# Mutating a minibinder against a ClbS/DfsB family four-helix bundle protein

Target, a bacterial ClbS/DfsB family protein or one domain of it: MIDRRELLQNMQAGRSRLESAVAGLRDEQFLAPVLDGGWSIKDVLAHLAFWENRVGDIYLGLVIGELSNLEGENLSVDALNALVYERNRLTPLAQVRENESWAYQALKRFAAAASEEHLFSPTCFAWTRGHPFVEWIIGNTYEHYDEHLPVLLAWRKKQPG

Starting binder, 63 residues: MRLPLEEAEEALKIFFEAFGENPHYMPNGILPLSFTSDDDDEYEITLYIDKKTKKPKIKVVKK

Predicted structure:
Amino acid sequence: MIDRRELLQNMQAGRSRLESAVAGLRDEQFLAPVLDGGWSIKDVLAHLAFWENRVGDIYLGLVIGELSNLEGENLSVDALNALVYERNRLTPLAQVRENESWAYQALKRFAAAASEEHLFSPTCFAWTRGHPFVEWIIGNTYEHYDEHLPVLLAWRKKQPG
Amino acid sequence: MRLPLEEAEEALKIFFEAFGENPHYMPNGILPLSFTSDDDDEYEITLYIDKKTKKPKIKVVKK
């Protein structure tokens, strides 16, 4: 089990890997549908933002005892991802980038401030079924970034410079 | 599973300090909210502006 210091270090390191992968790109490069499934880098960022924000939604639901308001709780992961992809078609790139940055920064502030029990106890929330809540932070930040990085890096290696 | 009031209130304070300026949650997307604590009483979460810090804070009030 990692502790808070390791969590924050890992979050920062994973964030740096993601930011490095998209550093210096032009807007048209973010918008081009050149990744797996016809996704653009903008689409990846909107997708990451959704899952980052969802961690906060889950925590709030755990605290207030009500998770039925969680968006798409009755959808498969694939269906929910498709919904998020479609609703961000017309969202400007700058807004997608800002939303994703705010979602990550909120999780970083939360990881720094939340109680040890709420982050690391495998049993303090019955809904998590023996998994400490921190696994949702990990799985939706640096582990999630690392799932998308190979495609981003492979594309980037083919670019001039 | 319902939390004791004091634990829920502290958790909500931390949540809104971390997430409260994120466009996903503001300005009227999730507040006011209601919840029931482990004492079976119902509470409302409302927003106010702290006069000293000028920052938004939450208040938990029994309904």

The site was a largely helical face of the target, combining a hydrophobic stretch (Y59, L60, V63, I64, A106, L107, F110) with polar residues such as N53, D57, R109 and H118. The binder laid its first helix across this face, with further contacts from the adjoining loops and its first strand.

All structures and binding outcomes described here were predicted by computation, and none was measured. At each step, a script applied mutations to the template, meaning the best design up to that point.

## The first helix and its flanking loops

Step 1 changed H to Y at position 24, where the loop histidine lay against target N53 and D57 and hydrogen-bonded to D57. The mutation was predicted to render the binder about as sticky as before, and the template was kept. The tyrosine turned toward target Q95, E98, N99 and W102, forming a hydrogen bond to E98. One polar partner had apparently substituted for another.

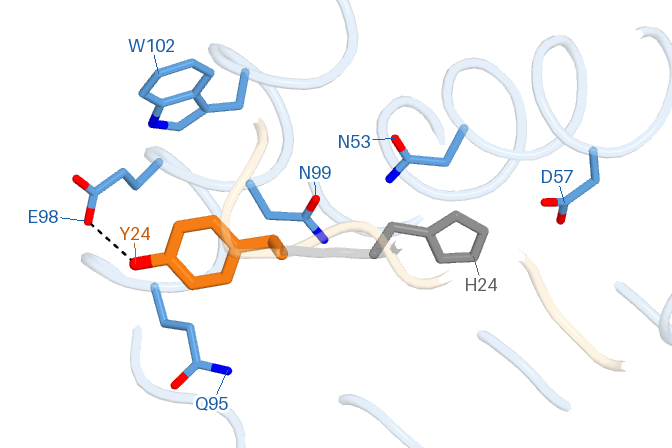
H to Y at position 24 near target N53, D57, E98 and W102, with the old side chain in gray, the new in orange and target residues in blue. Only one of the repeated predictions is pictured each time, with dashes for its possible hydrogen bonds; some don't hold up in repeat predictions, and the text doesn't count them.

Step 2 combined L to I at position 3 with F to N at position 15. Binder L3 had rested on target V63, and F15 on target G56, Y59 and L60. Swapping in the pair left a weaker predicted binder. The isoleucine only grazed V63, and the asparagine retained just Y59. A small amide probably covered this hydrophobic patch poorly, although neither mutation was tested alone.

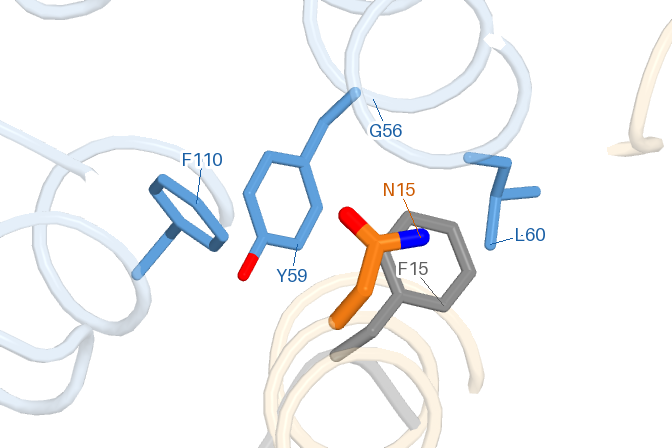
F to N at position 15, with target G56, Y59, L60 and F110.

Step 3 made E to L at position 7 and A to F at position 8. Binder E7 had hydrogen-bonded to target H118 while lying near the similarly charged target E117, and A8 had scarcely reached target V63. The computed effect on binding was strongly unfavorable. The leucine hardly met H118, while the phenylalanine settled on target V63 and I64. Binder L12 lost V63, so the new ring may have crowded existing packing.

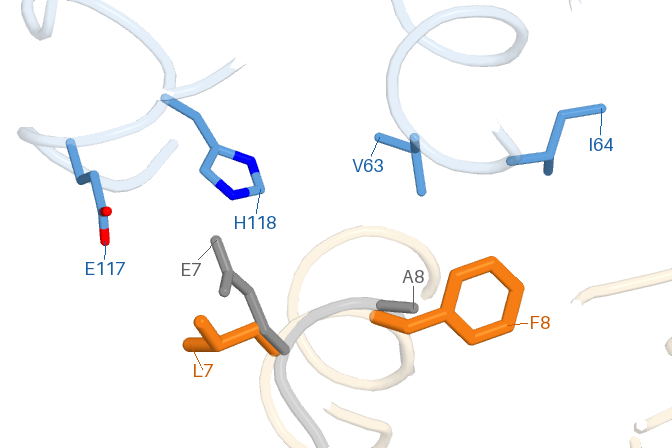
E to L at position 7 and A to F at position 8, with target V63, I64, E117 and H118.

Step 4 paired E to L at position 7, removing the partner of target H118, with L to N at position 33, a strand residue that had leaned on target L60. The variant's modelled engagement with the target faded sharply. Neither new side chain held a stable contact. Leucine at position 7 was common to two large losses and may have suited its polar surroundings badly, but it was never isolated.

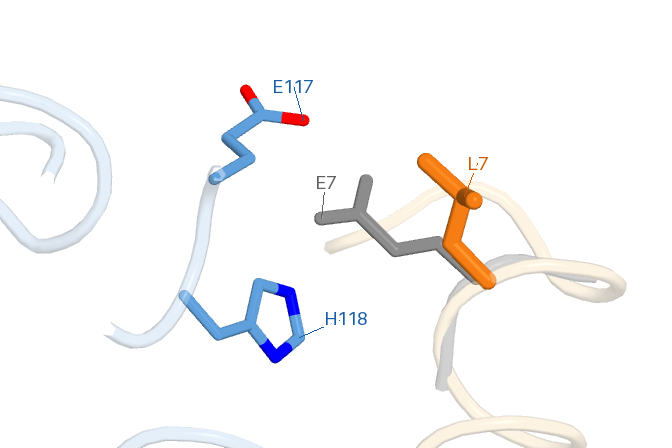
E to L at position 7, with target E117 and H118.

Step 5 introduced F to L at position 19 and P to V at position 23. Binder F19 had nestled among target G56, A106, L107 and F110, and P23 had touched target W102. The prediction was essentially no change in binding, so the template stayed. The leucine gave up that packing and made a backbone hydrogen bond to target R109, while the valine lost W102. Binder F15 picked up F110, perhaps compensating for the missing ring.

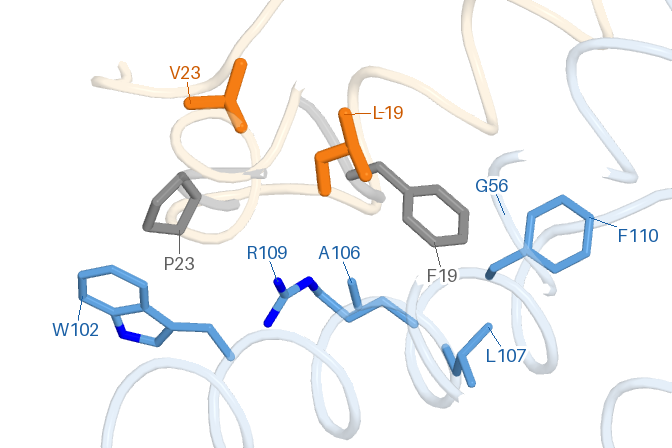
F to L at position 19 and P to V at position 23, with target G56, W102, A106, L107, R109 and F110.

Step 6 changed E to H at position 7 and H to Q at position 24, whose original residues hydrogen-bonded to target H118 and D57, respectively. Per the model, the pair probably left recognition of the target intact, and it was not adopted. Binder H7 made no lasting contact, and Q24 touched only target N53. Both hydrogen bonds therefore seemed dispensable, so losing the H118 bond was unlikely to explain steps 3 and 4 by itself.

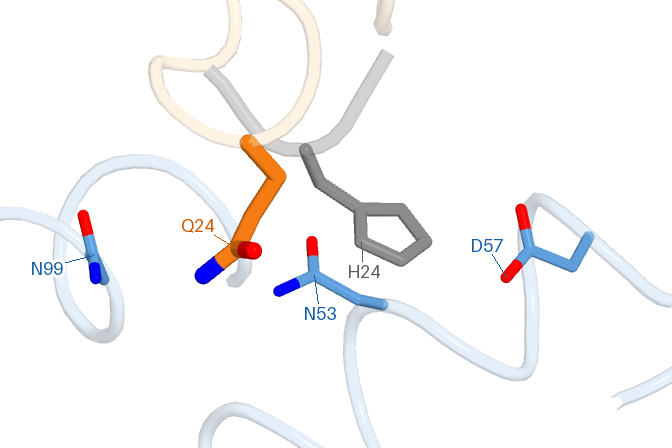
H to Q at position 24, with target N53, D57 and N99.

Step 7 combined I to Y at position 14 with H to Q at position 24. Binder I14 had sat against target F110, A113 and A114, and H24 against target N53 and D57. These mutations rendered the binder less sticky in the prediction. The tyrosine kept the isoleucine's partners and added target S115, while the glutamine only brushed N53 and D57. Since Q24 had been tolerated in step 6, suspicion fell on the tyrosine, possibly too bulky here.

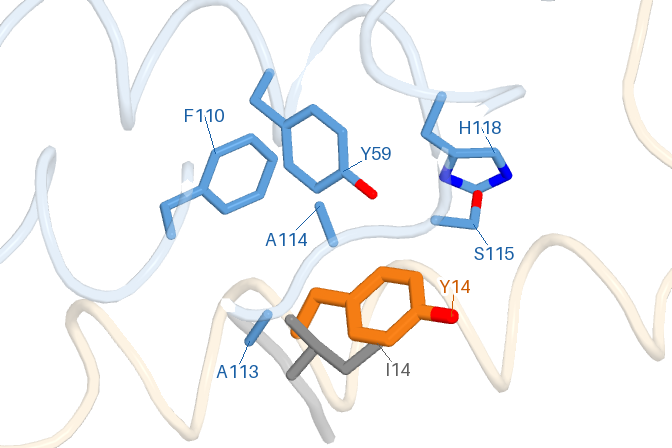
I to Y at position 14, with target Y59, F110, A113, A114, S115 and H118.

Step 8 made Y to W at position 25, where the tyrosine had formed hydrogen bonds with target D57, including its backbone. Swapping in tryptophan left a binder expected to be about equally good, and the template was retained. The larger ring lay on target G56 and D57, and this packing plausibly offset the lost hydrogen bonds.

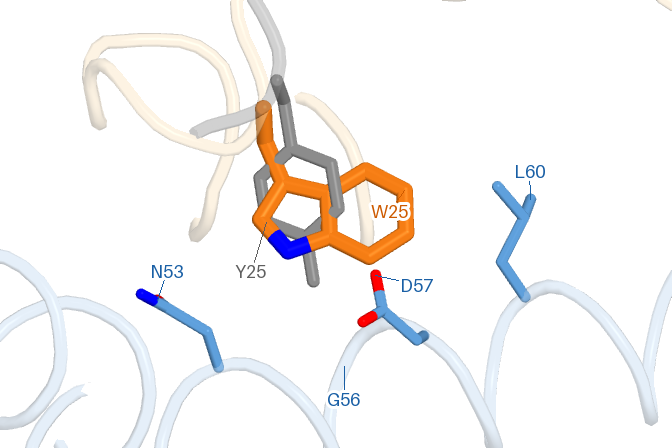
Y to W at position 25, with target N53, G56, D57 and L60.

Step 9 introduced F to P at position 19 and E to T at position 21. Binder F19 had covered target G56, A106, L107 and F110, whereas E21 had only skimmed target W102. The predicted effect on binding was severely unfavorable. The variant could not be placed reliably on the target, so its contacts were unknown. Proline lacks a backbone amide hydrogen and may have distorted the helix, though a contribution from threonine could not be excluded.

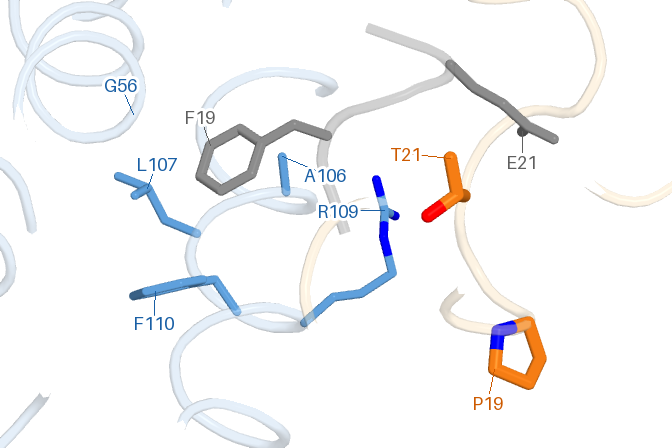
F to P at position 19 and E to T at position 21, with the variant superposed on the earlier pose beside target G56, A106, L107, R109 and F110.

Step 10 changed E to S at position 17, a helix residue in marginal contact with target R109. The variant's predicted engagement remained about steady, and the template was unchanged. Serine was similarly distant from R109, suggesting that the glutamate had gained little from that opposite charge.

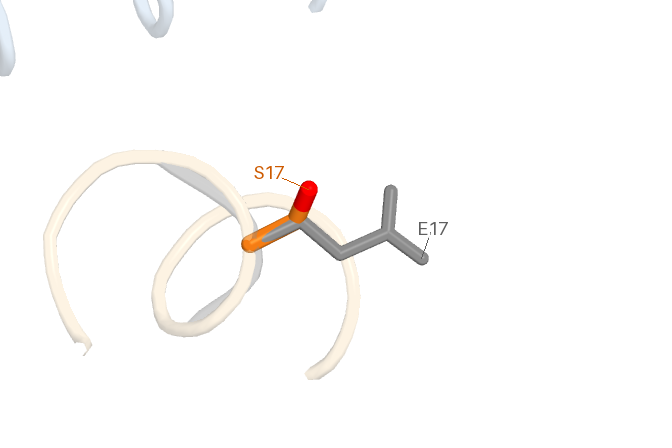
E to S at position 17, with no target residue near enough to be drawn.

## The contacts around target V63

Step 11 made L to N at position 3, where the leucine had touched target V63. The prediction was a worse binder. The asparagine found no stable partner and the pose shifted, with binder E7 losing target H118 and binder A11 losing target Y59. This single mutation suggested that the leucine's hydrophobic contact helped seat the start of the helix.

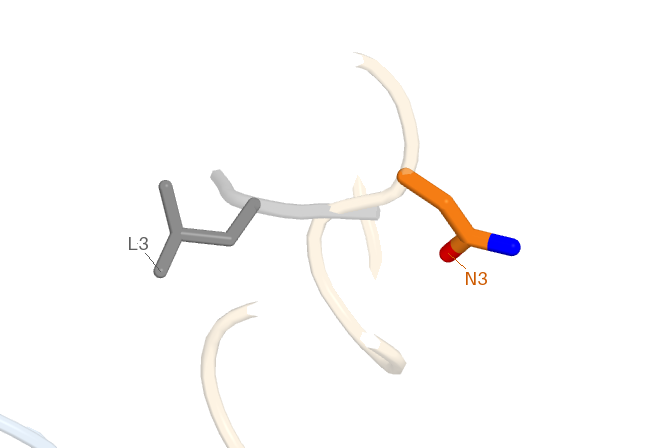
L to N at position 3, with the earlier binder superposed on the new pose and no target residue within drawing distance.

Step 12 combined L to Y at position 12 with L to V at position 33. These leucines had contacted target V63 and L60, respectively. Per the model, the pair probably impaired recognition. The tyrosine spread over target L60, V63 and I64, the valine met I64 instead of L60, and binder Y25 lost its hydrogen bonds to target D57. The added bulk may have disturbed the fit, but the two mutations could not be separated.

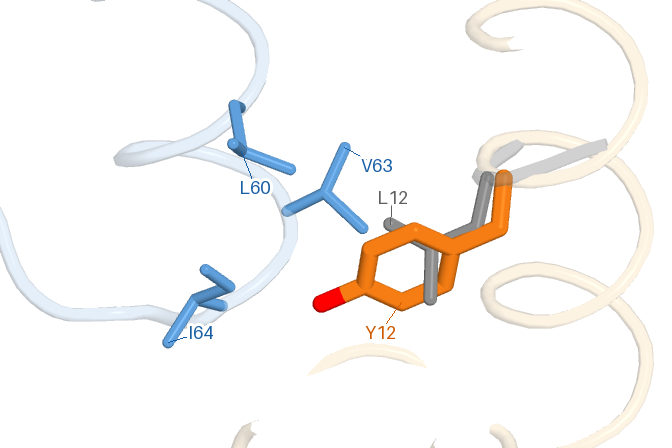
L to Y at position 12, with target L60, V63 and I64.

Step 13 introduced L to S at position 3 and A to P at position 11. Both original residues had touched target V63, and A11 also met target Y59. The mutations rendered the modelled binder less sticky. Serine made no consistent contact, proline lay against target V63 and H118, and binder E7 lost H118. A polar residue at position 3 echoed step 11, and proline may also have strained the helix.

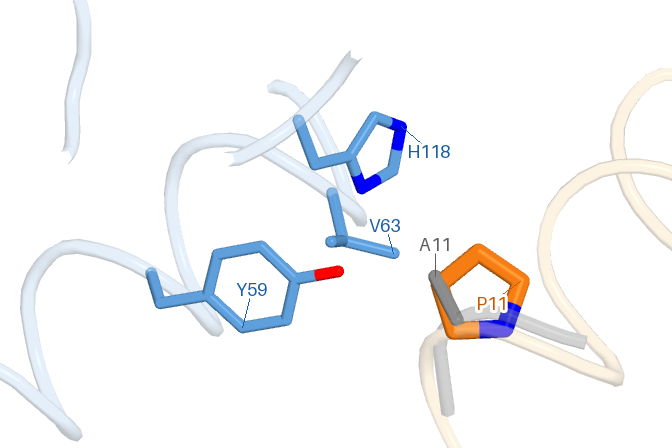
A to P at position 11, with target Y59, V63 and H118.

## The loop, the strands and the neighboring helix face

Step 14 changed P to K at position 27, a loop residue with no sustained target contact. Swapping in lysine left a stronger predicted binder, which became the template. The lysine also stayed clear of the target, so the contacts did not explain the gain. A change in loop flexibility or overall charge was one possibility.

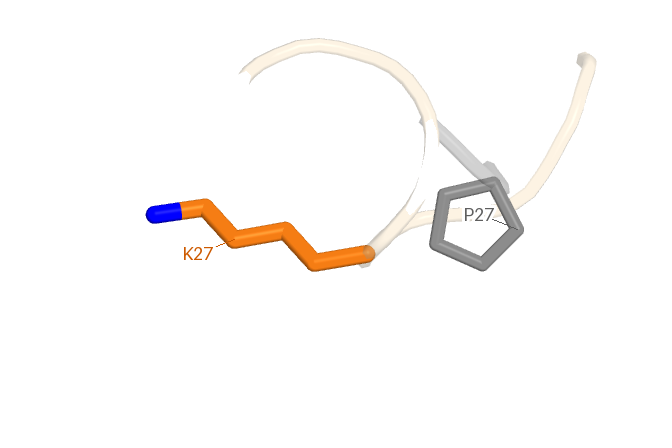
P to K at position 27, with the earlier binder superposed on the new pose and no target residue close enough to show.

Step 15 made I to Q at position 14 and H to L at position 24. Binder I14 had lain on target F110, A113 and A114, and H24 beside target N53 and D57. The computed effect on binding was strongly unfavorable. The glutamine lost F110 and barely reached the alanines, while the leucine only grazed N53. Putting a polar group on a hydrophobic patch and a hydrophobic group on a polar one could each have contributed.

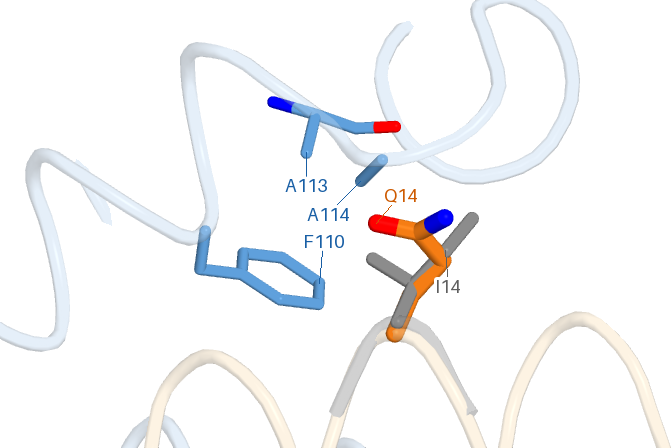
I to Q at position 14, with target F110, A113 and A114.

Step 16 changed L to H at position 33, where the leucine had rested on target L60. The variant's expected engagement held roughly steady, and the template was kept. Histidine made no persistent contact, but binder P32 now met target L60 and I64. This neighbor probably filled in, suggesting that the leucine was not essential.

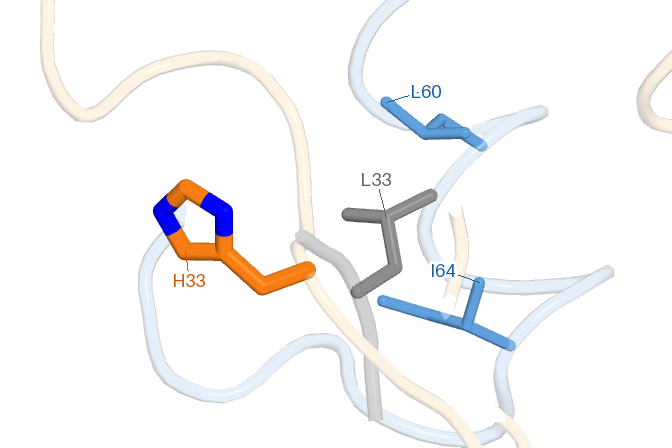
L to H at position 33, with target L60 and I64.

Step 17 combined N to Q at position 22 with I to M at position 58. Binder N22 had hydrogen-bonded to target N53 and touched target W102, while I58, in the third strand, had no regular target contact. The prediction was a better binder, and both mutations entered the template. The glutamine kept W102 without the hydrogen bond, the methionine remained off the interface, and binder L33 gained target I64. A subtle repacking may have helped, but neither mutation could be credited alone.

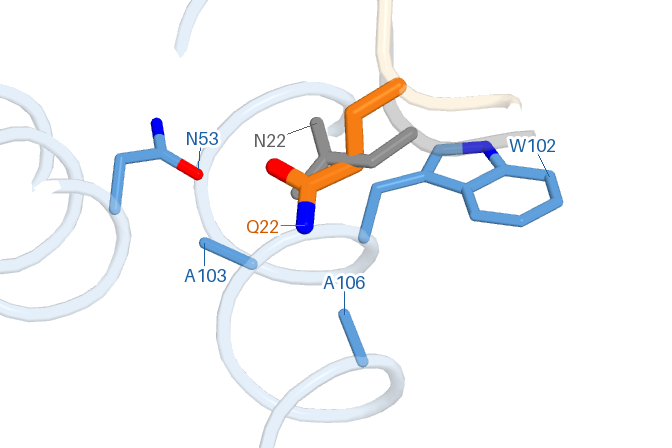
N to Q at position 22, with target N53, W102, A103 and A106.

Step 18 introduced H to Y at position 24 and M to R at position 26. Binder H24 had touched target N53 and hydrogen-bonded to target D57, while M26 had no firm partner on the target. Per the model, recognition probably stayed about the same, and the pair was not carried forward. The tyrosine preserved both interactions and also lay against D57, while the arginine stayed unengaged. As in step 1, tyrosine seemed an adequate substitute for histidine.

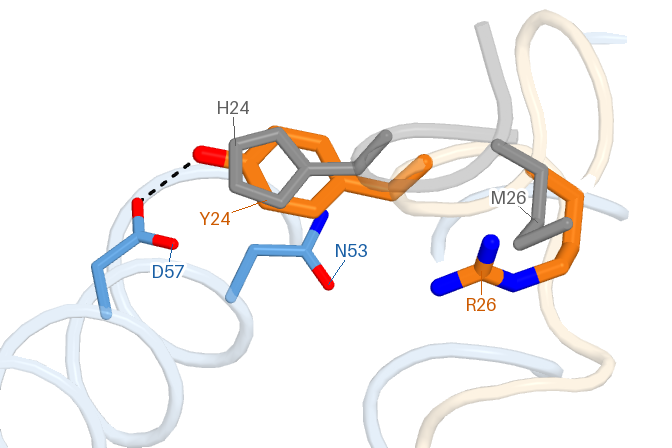
H to Y at position 24 and M to R at position 26, with target N53 and D57.

Step 19 made A to P at position 11 and F to H at position 19. Binder A11 had contacted target Y59 and V63, and F19 target G56, A106, L107 and F110. The pair was predicted to render the binder far less sticky. Proline again traded Y59 for target H118, and histidine retained only A106. Helix strain and a polar ring in a hydrophobic site were both plausible causes.

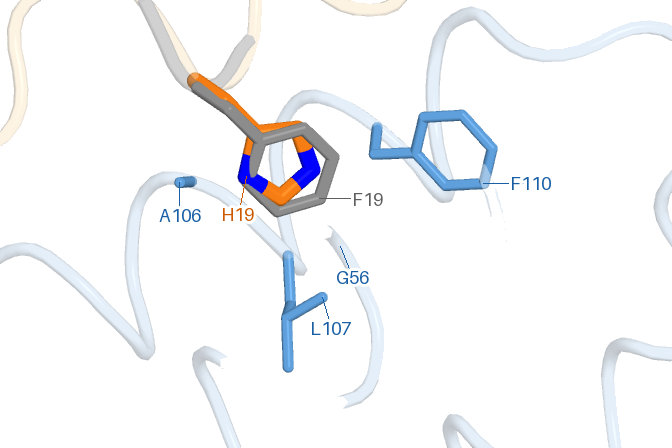
F to H at position 19, with target G56, A106, L107 and F110.

## The interface as a whole

The best design came from step 17 and carried N to Q at position 22, P to K at position 27 and I to M at position 58. It was predicted to bind far better than the starting design, with a confidently modelled interface.

Its sequence: MRLPLEEAEEALKIFFEAFGEQPHYMKNGILPLSFTSDDDDEYEITLYIDKKTKKPKMKVVKK

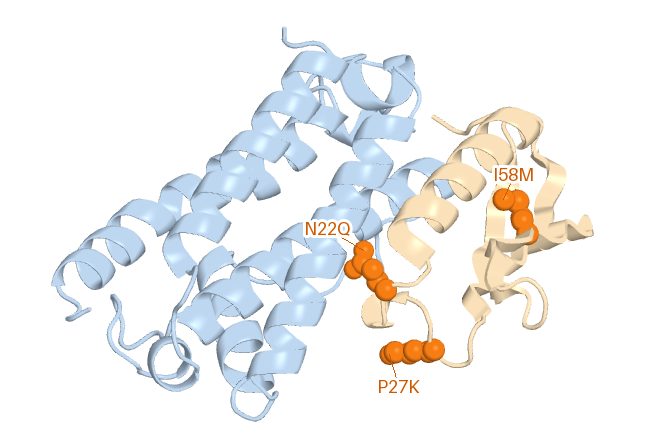
The whole final complex, with the target in pale blue, the binder in pale orange and side chains differing from the start as orange spheres.

The predictions favored an unbroken first helix presenting hydrophobic side chains: binder L3, A11 and L12 toward target V63, I14 toward target F110, A113 and A114, F15 toward target Y59 and L60, and F19 toward target A106, L107 and F110. Leucine was tolerated at position 19 in one paired mutation. Binder A18 added a backbone hydrogen bond to target R109, and L33 and F35 covered target L60 and I64.

The edges allowed more variety, with E or H at binder position 7, E or S at 17, H, Y or Q at 24, Y or W at 25, and L or H at 33. The predicted gains came with K27 and with Q22 and M58 together, all outside the main helix contacts.

The predictions disfavored polar residues at binder positions 3, 14, 15 and 19, proline within the helix, leucine at 7 or 24, and large aromatic rings at 8, 12 or 14. Only asparagine at position 3 was tested alone, so the other cautions rested on paired mutations.